Substitutions in an antibody Fv against ribonuclease VapC4

The target is ribonuclease VapC4 from Mycobacterium tuberculosis: MNVRRALADTSVFIGIEATRFDPDRFAGYEWGVSVVTLGELRLGVLQASGPEAAARRLSTYQLAQRFEPLGIDEAVSEAWALLVSKLRAAKLRVPINDSWIAATAVAHGIAILTQDNDYAAMPDVEVITI

The starting antibody Fv is: VH: EVQLVQSGAEVKKPGSSVKVSCKASGYTSQPPRISWVRQAPGQGLEWMGVINTKRGITNYAQKFQGRVTITADESTSTAYMELSSLRSEDTAVYYCARGRSYWPSSLAYWGQGTLVTVSS VL: NFMLTQPHSVSESPGKTVTISCTRSSGNIGDHIYQWYQQRPGSAPTTVIYENNKRPSGVPDRFSGSIDSSSNSASLTISGLKTEDEADYYCQSLYLGGFDRVFGGGTKLTVL

Predicted structure:
Amino acid sequence: MNVRRALADTSVFIGIEATRFDPDRFAGYEWGVSVVTLGELRLGVLQASGPEAAARRLSTYQLAQRFEPLGIDEAVSEAWALLVSKLRAAKLRVPINDSWIAATAVAHGIAILTQDNDYAAMPDVEVITI
Amino acid sequence: EVQLVQSGAEVKKPGSSVKVSCKASGYTSQPPRISWVRQAPGQGLEWMGVINTKRGITNYAQKFQGRVTITADESTSTAYMELSSLRSEDTAVYYCARGRSYWPSSLAYWGQGTLVTVSS
Amino acid sequence: NFMLTQPHSVSESPGKTVTISCTRSSGNIGDHIYQWYQQRPGSAPTTVIYENNKRPSGVPDRFSGSIDSSSNSASLTISGLKTEDEADYYCQSLYLGGFDRVFGGGTKLTVL
């Protein structure tokens, strides 16, 4: 019965654009968004091929902008260093943007809401796959 | 404790605009969102919109899209709601409100309300 | 896009228990969070229940909130009803991941 708070990653917003799931299923979560996700979605707008793709990407970016952006401060940086250190000790890939998104979730003590499997190896983060 | 203090009551003619202020006082480090809610006489609460005061990002209820403008001045800890093209049915008490935490689960702090009367 | 439907009024005697319903028109009630506000005449609303069933400091434990999946509704229950509980009560839910707010139409509680 408690409020659920989650960091919606880039794949969530792309999934809404592609109509792969019903976002109202998770309307009961309070969503945050990483500034890294905002950057990735903005890049998608700038790199879109043609006006129809650009319009779709822009709508997705504008949807993400309505949520509270969580920035990269010293607490996120400390979480990132620990997370990357653990991944390197385990000889695992460090996907750079996903590592910053995961560090943001860790620093805020919230789960990641995602369609992506790349977070499964991330230590210390709760992942909610949709 | 956060207090929200609104500007005084106003009497307006149809077709004009009104701008209501909402000043946060006391400790105001969080949260950065101010919502506006109105209540016509004898009617229920009606959500109008919200501003993130740090970023200036707004979202308006569809009913008010095109007539409402919500702004903020972070240096004075003041938010503003401006409603244009006023009609008699816009007569209402207008409230500002904000949550207790960064997450906007509830409207924990409410201003005292500002009565706006629209009459010819 | 959804609506929250409340009864227009309810009444009950002092000392008794009253329940005010808030029925969601679409979507599953259990996937969302609900707040309840009390408004006495001439005053701003105050929160009596937040996050479905939590009470702010100063709200008596005779106020409680619950969710019922079978009726797709949230409820505010007031036990040991007092004359000071006579007020308008509004439910409210979040929309779009907590960004937008939807209010129910309100319920006038009369204590006879």

The site combines the target's N-terminus (Met1 to Ala6), a stretch from Pro23 to Gly32, and a helix and loop around Gln65 to Leu70, along with Leu38, Leu63 and Ile110. Numbering is sequential along each chain. All structures and binding effects here are model predictions, and experiments might show something different.

The first candidate carries heavy-chain S105T in CDR-H3. The starting design cannot be placed reliably on the target, so Ser105 has no assignable contacts. The score is just as poor after the substitution. The added methyl group brings no defined pose, and the starting design stays.

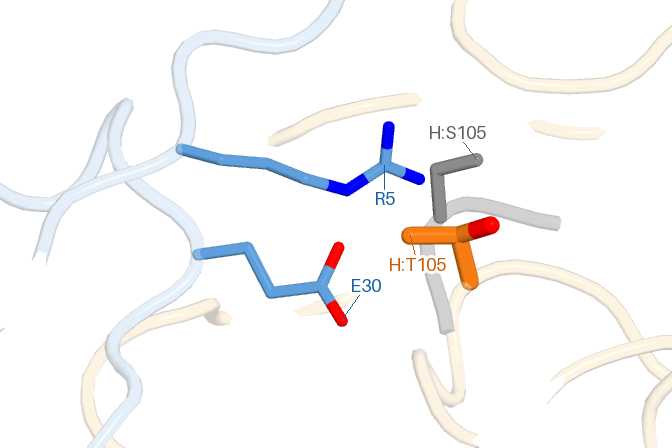
Heavy-chain S105T is shown with the old side chain in gray, the new one in orange, and target Arg5 and Glu30 in blue. The close-ups each come from a single predicted structure, whose polar contacts are dashed; the text follows the consensus of the predictions, so the two can differ.

Next, heavy-chain S105T is paired with light-chain G97S in CDR-L3, where the glycine also has no known partner. Predicted binding is no better than before. These small additions leave the placement uncertain, and neither is kept.

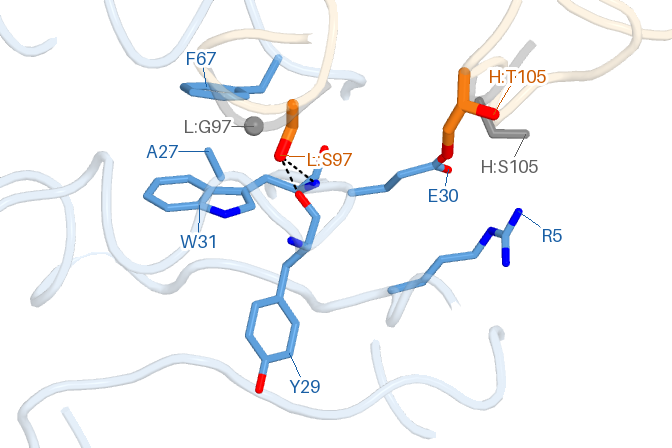
Light-chain G97S and heavy-chain S105T appear with target Arg5, Glu30, Trp31 and Phe67.

Heavy-chain W103F/P104F and light-chain I33L/G97S alter CDR-H3, CDR-L1 and CDR-L3 together, again at residues without assignable contacts. This candidate scores as poorly as the start and is dropped. There is still no dependable interface to interpret.

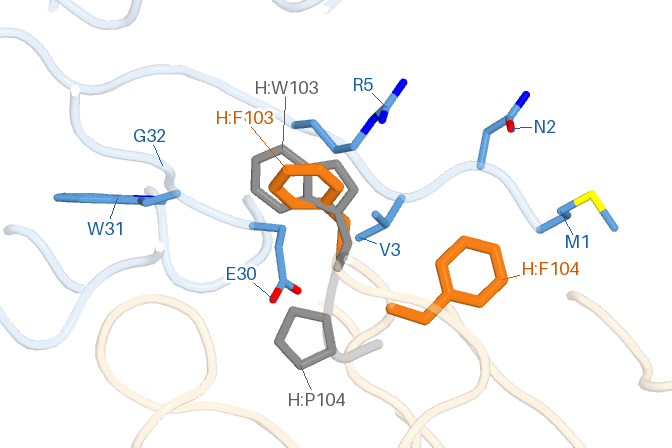
Heavy-chain W103F/P104F is drawn with target Val3, Arg5, Glu30 and Trp31.

Heavy-chain S101W/Y102H and light-chain G97I change both CDR3 loops of the unplaced starting design. The candidate is predicted to bind far better and becomes the best design so far. A defined pose appears, with heavy-chain Trp101 against target Glu68. Heavy-chain His102 hydrogen-bonds to the backbone of target Glu68 and Pro69 and rests on Leu70. Light-chain Ile97 meets target Pro23 and Leu63, and its backbone hydrogen-bonds to Arg66. Isoleucine offers nonpolar surface that glycine and serine lack, which may help seat the loop, but the three substitutions share the credit.

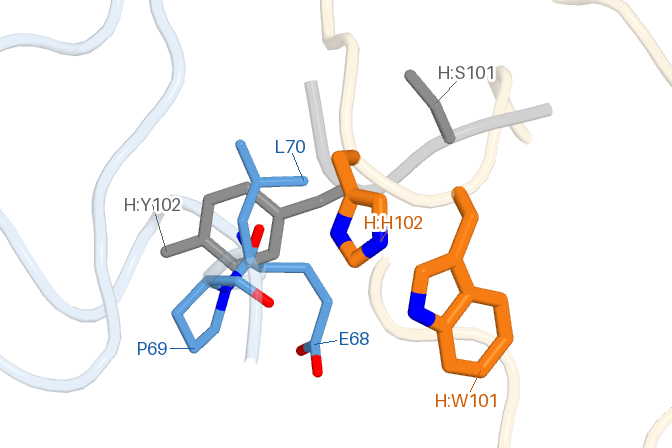
Heavy-chain S101W/Y102H is shown near target Glu68, Pro69 and Leu70, with the old binder overlaid on the new pose.

The next candidate combines heavy-chain W103F with light-chain Y95L. Trp103 lies against target Arg5, Glu30, Trp31 and Leu70, while Tyr95 in CDR-L3 only grazes target Asp24. The modelled interface deteriorates sharply, and no reliable pose remains. The tryptophan's broader contacts make its loss the likelier cause, though this pair cannot establish that.

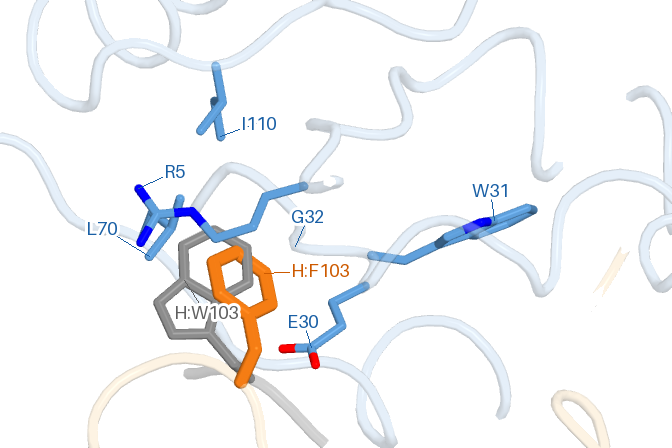
Heavy-chain W103F is shown among target Arg5, Glu30, Trp31 and Leu70.

Heavy-chain R55H comes with light-chain Y50D/N52K. In CDR-H2, Arg55 contacts target Gln65 and forms a salt bridge with Glu68. Light-chain Tyr50, a framework residue, brushes target Arg5, and Asn52 in CDR-L2 hydrogen-bonds to the backbone of target Met1 and touches Val3. The candidate is far inferior by the score. Its placement becomes uncertain, perhaps because polar contacts are disturbed on both chains at once.

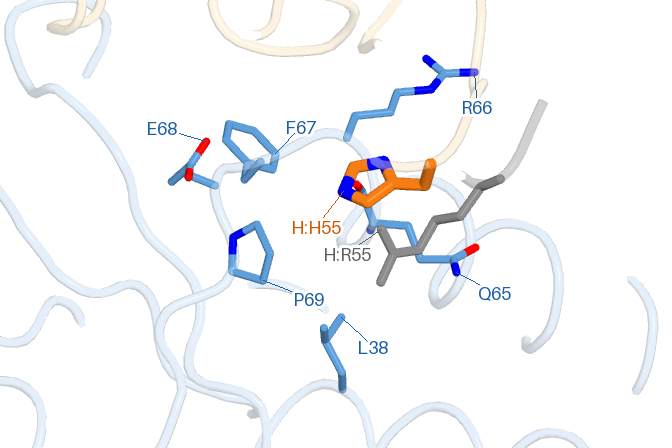
Heavy-chain R55H appears beside target Gln65, Arg66 and Glu68.

Heavy-chain W103F is now made alone, replacing the indole that covers target Arg5, Glu30, Trp31 and Leu70. Predicted binding is far worse. This substitution is enough to lose the pose, so an aromatic ring as such does not suffice. Phenylalanine is probably too small to span the patch that tryptophan covers.

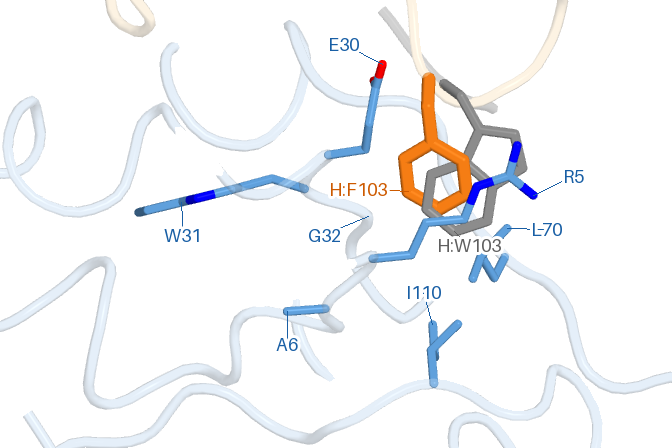
Heavy-chain W103F is drawn with target Arg5, Glu30, Trp31, Leu70 and Ile110.

Heavy-chain N52D puts a negative charge in CDR-H2, where the asparagine lightly touches target Gln65 and Arg66. The candidate is predicted to bind worse. Asp52 finds no lasting partner, and the pose shifts. Heavy-chain Arg55 trades its packing on target Gln65 and its Glu68 salt bridge for hydrogen bonds to the backbone of Gln65 and Phe67. Target Glu68 pairs with heavy-chain Arg33 instead and loses contact with heavy-chain Pro32. The new carboxylate may upset the arrangement of nearby charges.

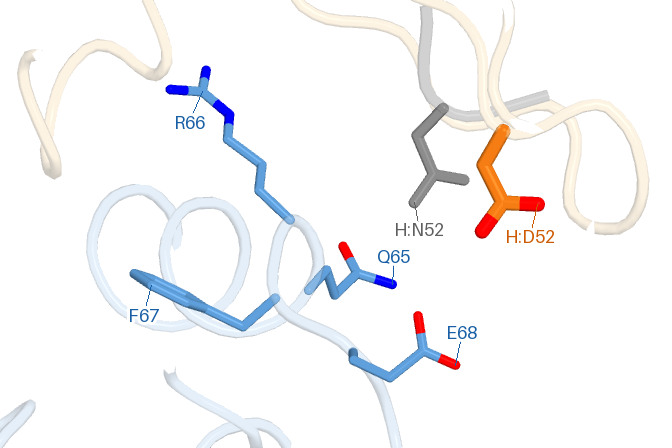
Heavy-chain N52D is shown with target Gln65, Arg66, Phe67 and Glu68.

Heavy-chain K54R/W101S is combined with light-chain H32S/D100A. Heavy-chain Trp101 rests on target Glu68 and light-chain His32 on target Ala27, while the other two residues have no persistent contact. The modelled interface improves, and all four substitutions carry forward. Heavy-chain Arg54 in CDR-H2 takes over the salt bridge to target Glu68 from its neighbour Arg55, and heavy-chain Ile57 gains contact with target Arg66. Both serines only skim the target, light-chain Ala100 makes no steady contact, and light-chain Asn52 loses its bond to target Met1. Smaller side chains may let the loops settle, although no single effect is isolated.

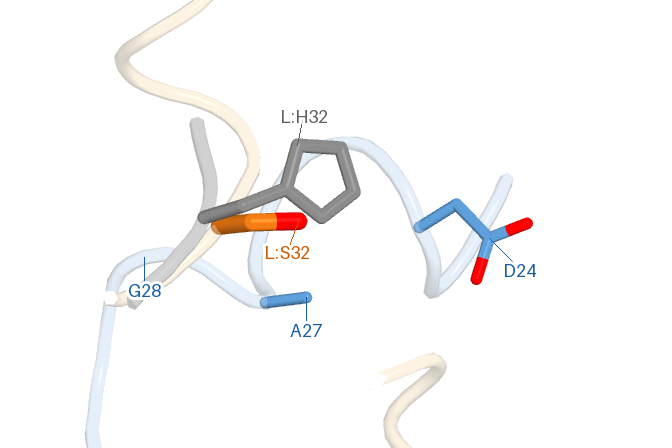
Light-chain H32S appears near target Asp24, Ala27 and Gly28.

Heavy-chain K54 returns in the next candidate, R54K/H102R. Arg54 pairs with target Glu68, while His102 hydrogen-bonds to the backbone of target Glu68 and Pro69 and lies against Glu68 and Leu70. The result is slightly superior by the score and becomes the best design so far. Arg102 preserves the histidine's contacts, but Lys54 has no steady partner. Heavy-chain Arg33 and Arg55 gain hydrogen bonds to the backbone of target Arg66 and Gln65, respectively, and light-chain Asp31 reaches target Arg25. These gains may narrowly outweigh the lost salt bridge and the lost packing of heavy-chain Trp103 on target Leu70 and heavy-chain Pro104 on target Glu30.

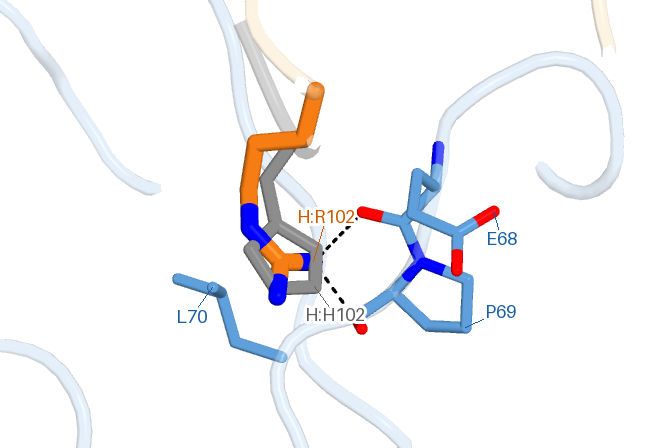
Heavy-chain H102R is drawn beside target Glu68, Pro69 and Leu70.

Heavy-chain I57W enlarges a CDR-H2 residue that touches target Gln65 and Arg66. This candidate is predicted to bind better and is kept. Trp57 rests on target Arg66 alone, and the backbone of light-chain Ile97 regains its hydrogen bond to that arginine, while heavy-chain Arg55 loses its bond to target Gln65. A broad indole suits arginine's flat charged group and aliphatic stem, which plausibly explains the gain.

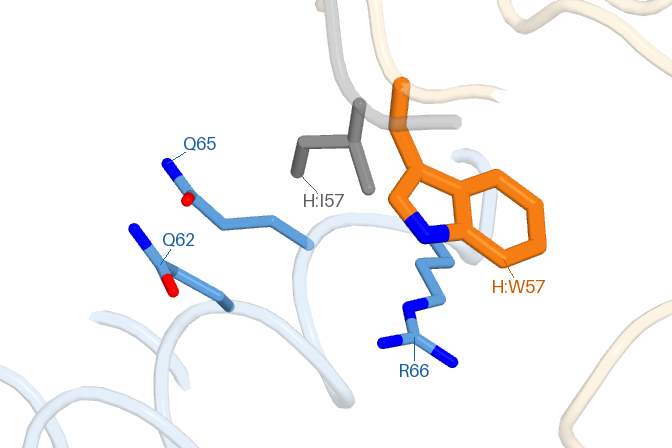
Heavy-chain I57W is shown with target Gln62, Gln65 and Arg66.

Heavy-chain R102I replaces an arginine that lies along target Glu68 and Leu70 and hydrogen-bonds to the Pro69 backbone. The modelled interface improves slightly, giving a new best design so far. Ile102 keeps the packing without the hydrogen bond. Compact nonpolar contact therefore seems sufficient here, with no need for a positive charge.

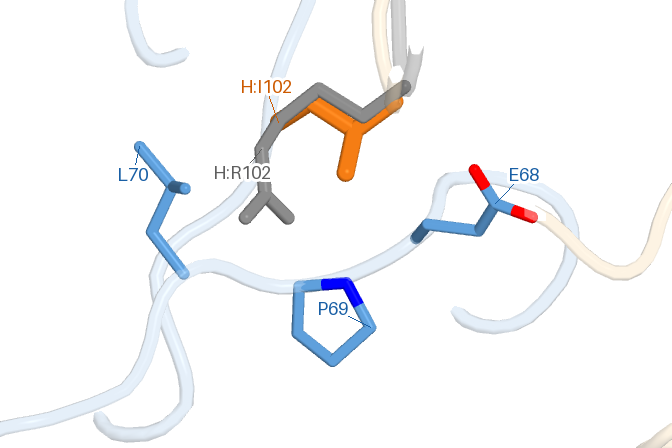
Heavy-chain R102I appears against target Glu68, Pro69 and Leu70.

In CDR-H1, heavy-chain R33N changes a residue that hydrogen-bonds to the backbone of target Arg66 and forms a salt bridge with Glu68. The score is about the same, and Arg33 is retained. Asn33 keeps the backbone bond while heavy-chain Lys54 takes up the salt bridge, and heavy-chain Pro104 loses contact with target Phe67. The lysine probably compensates for the missing charge.

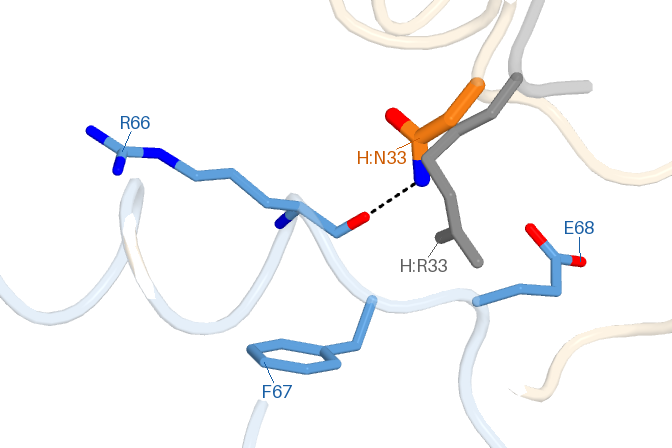
Heavy-chain R33N is drawn with target Arg66, Phe67 and Glu68.

Heavy-chain P31Y/R55Q alters a CDR-H1 proline that grazes target Glu68 and the arginine resting on target Gln65. The candidate is inferior by the score. Tyr31 still hardly reaches the target, and Gln55 replaces packing with a hydrogen bond to the target Gln65 backbone. Light-chain Tyr95 gains contact with target Asp24, but light-chain Ile97 loses its bond to target Arg66. The losses may outweigh the gains, and either substitution could be responsible.

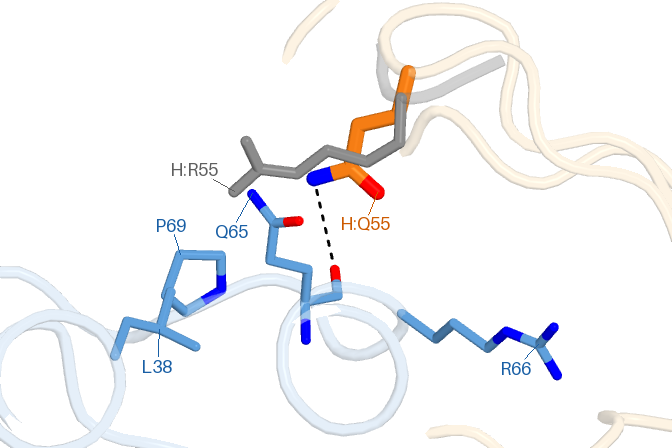
Heavy-chain R55Q is shown near target Leu38, Gln65, Arg66 and Pro69.

Heavy-chain W57I/I102Y and light-chain S32H/I97G restore four starting residues. Heavy-chain Trp57 covers target Arg66, and heavy-chain Ile102 meets target Glu68 and Leu70. Light-chain Ser32 skims target Ala27 and Gly28, while light-chain Ile97 contacts target Pro23 and Arg66. Predicted binding is far worse, and the pose is no longer reliable. The four positions evidently matter as a group, since light-chain D100A, the only remaining difference from the start, does not sustain the interface.

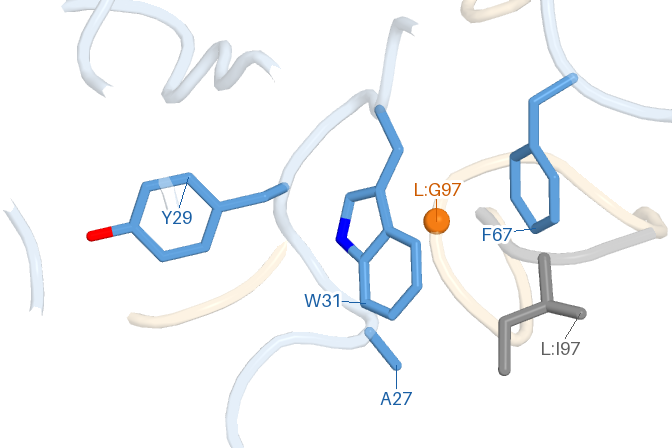
Light-chain I97G is shown with target Ala27, Tyr29, Trp31 and Phe67, with the old binder overlaid on the new pose.

Heavy-chain P31R accompanies light-chain S32M/I33Y/E51Y. Pro31 has only glancing contact with target Glu68, as Ser32 does with target Ala27 and Gly28. Light-chain Ile33 sits against target Val3, Gly28, Tyr29 and Glu30. Glu51 in CDR-L2 forms a salt bridge with target Arg5 and touches Val3 and the like-charged Glu30. The modelled interface deteriorates greatly. Contacts nevertheless appear: heavy-chain Arg31 pairs with target Glu68, light-chain Met32 meets target Ala27, and the tyrosines hydrogen-bond to target Glu30 and the backbone of Arg4 and Gly28. The Arg5 salt bridge disappears, along with packing on target Ile110, Phe67 and Arg25 by heavy-chain Trp103, heavy-chain Pro104 and light-chain Asp31. Added bulk may displace these residues, but the contacts do not clearly explain so large a drop.

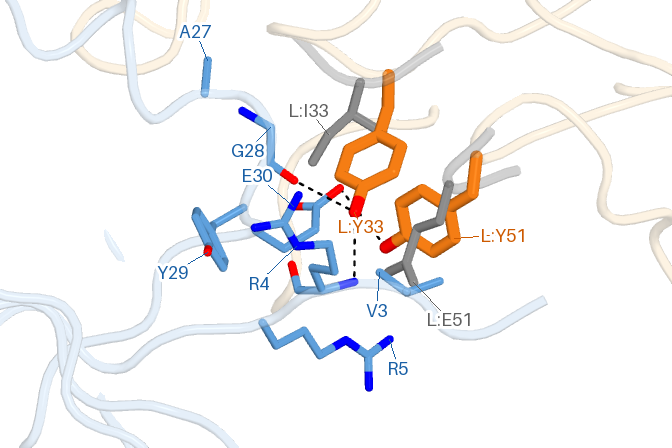
Light-chain I33Y/E51Y appears with target Val3, Arg4, Arg5, Gly28 and Glu30.

Heavy-chain R33W is paired with light-chain I33A. The arginine engages target Glu68 and the Arg66 backbone, and the isoleucine spans target Val3 and Gly28 to Glu30. This candidate is predicted to bind far worse. Trp33 leans on target Arg66 with neither polar interaction, and Ala33 reaches only target Val3. Despite small gains elsewhere, heavy-chain Pro32, Ile102 and Trp103 lose contact with target Glu68, Leu70 and Ile110, respectively. Lost polar bonds and reduced packing may both contribute.

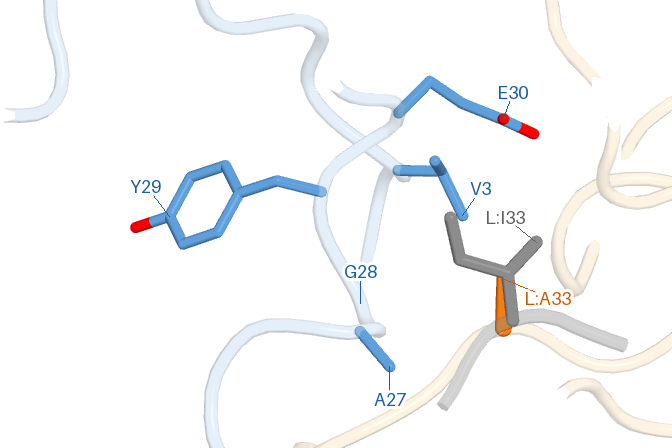
Light-chain I33A is drawn beside target Val3, Gly28, Tyr29 and Glu30.

The best design overall carries heavy-chain I57W/Y102I and light-chain H32S/G97I/D100A. It has a confidently modelled interface and is predicted to bind far better than the start. Its sequence is: VH: EVQLVQSGAEVKKPGSSVKVSCKASGYTSQPPRISWVRQAPGQGLEWMGVINTKRGWTNYAQKFQGRVTITADESTSTAYMELSSLRSEDTAVYYCARGRSIWPSSLAYWGQGTLVTVSS VL: NFMLTQPHSVSESPGKTVTISCTRSSGNIGDSIYQWYQQRPGSAPTTVIYENNKRPSGVPDRFSGSIDSSSNSASLTISGLKTEDEADYYCQSLYLIGFARVFGGGTKLTVL

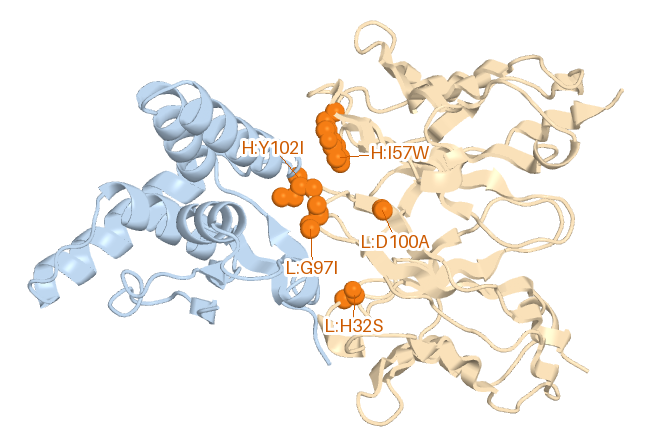
The whole final complex shows the target in pale blue and the binder in pale orange, with side chains that differ from the start as orange spheres.

Against VapC4, the predictions favor tryptophan at heavy-chain 103, covering target Arg5, Glu30 to Gly32 and Ile110, and another at heavy-chain 57 against target Arg66. Isoleucine is slightly preferred to arginine at heavy-chain 102, beside target Glu68 and Leu70. Single substitutions support these choices. Heavy-chain 33 accepts arginine or asparagine as a donor to the target Arg66 backbone, with a positive side chain reaching Glu68 in either case.

With less certainty, combined substitutions favor isoleucine at light-chain 97 near target Pro23 and at light-chain 33 over target Val3 and Gly28 to Glu30. They also favor keeping heavy-chain Arg55 on target Gln65, light-chain Glu51 opposite target Arg5, and a small residue at light-chain 32. The predictions argue against phenylalanine at heavy-chain 103, aspartate at heavy-chain 52, and several bulky additions at once around CDR-L1 and CDR-L2, even when these bring new hydrogen bonds.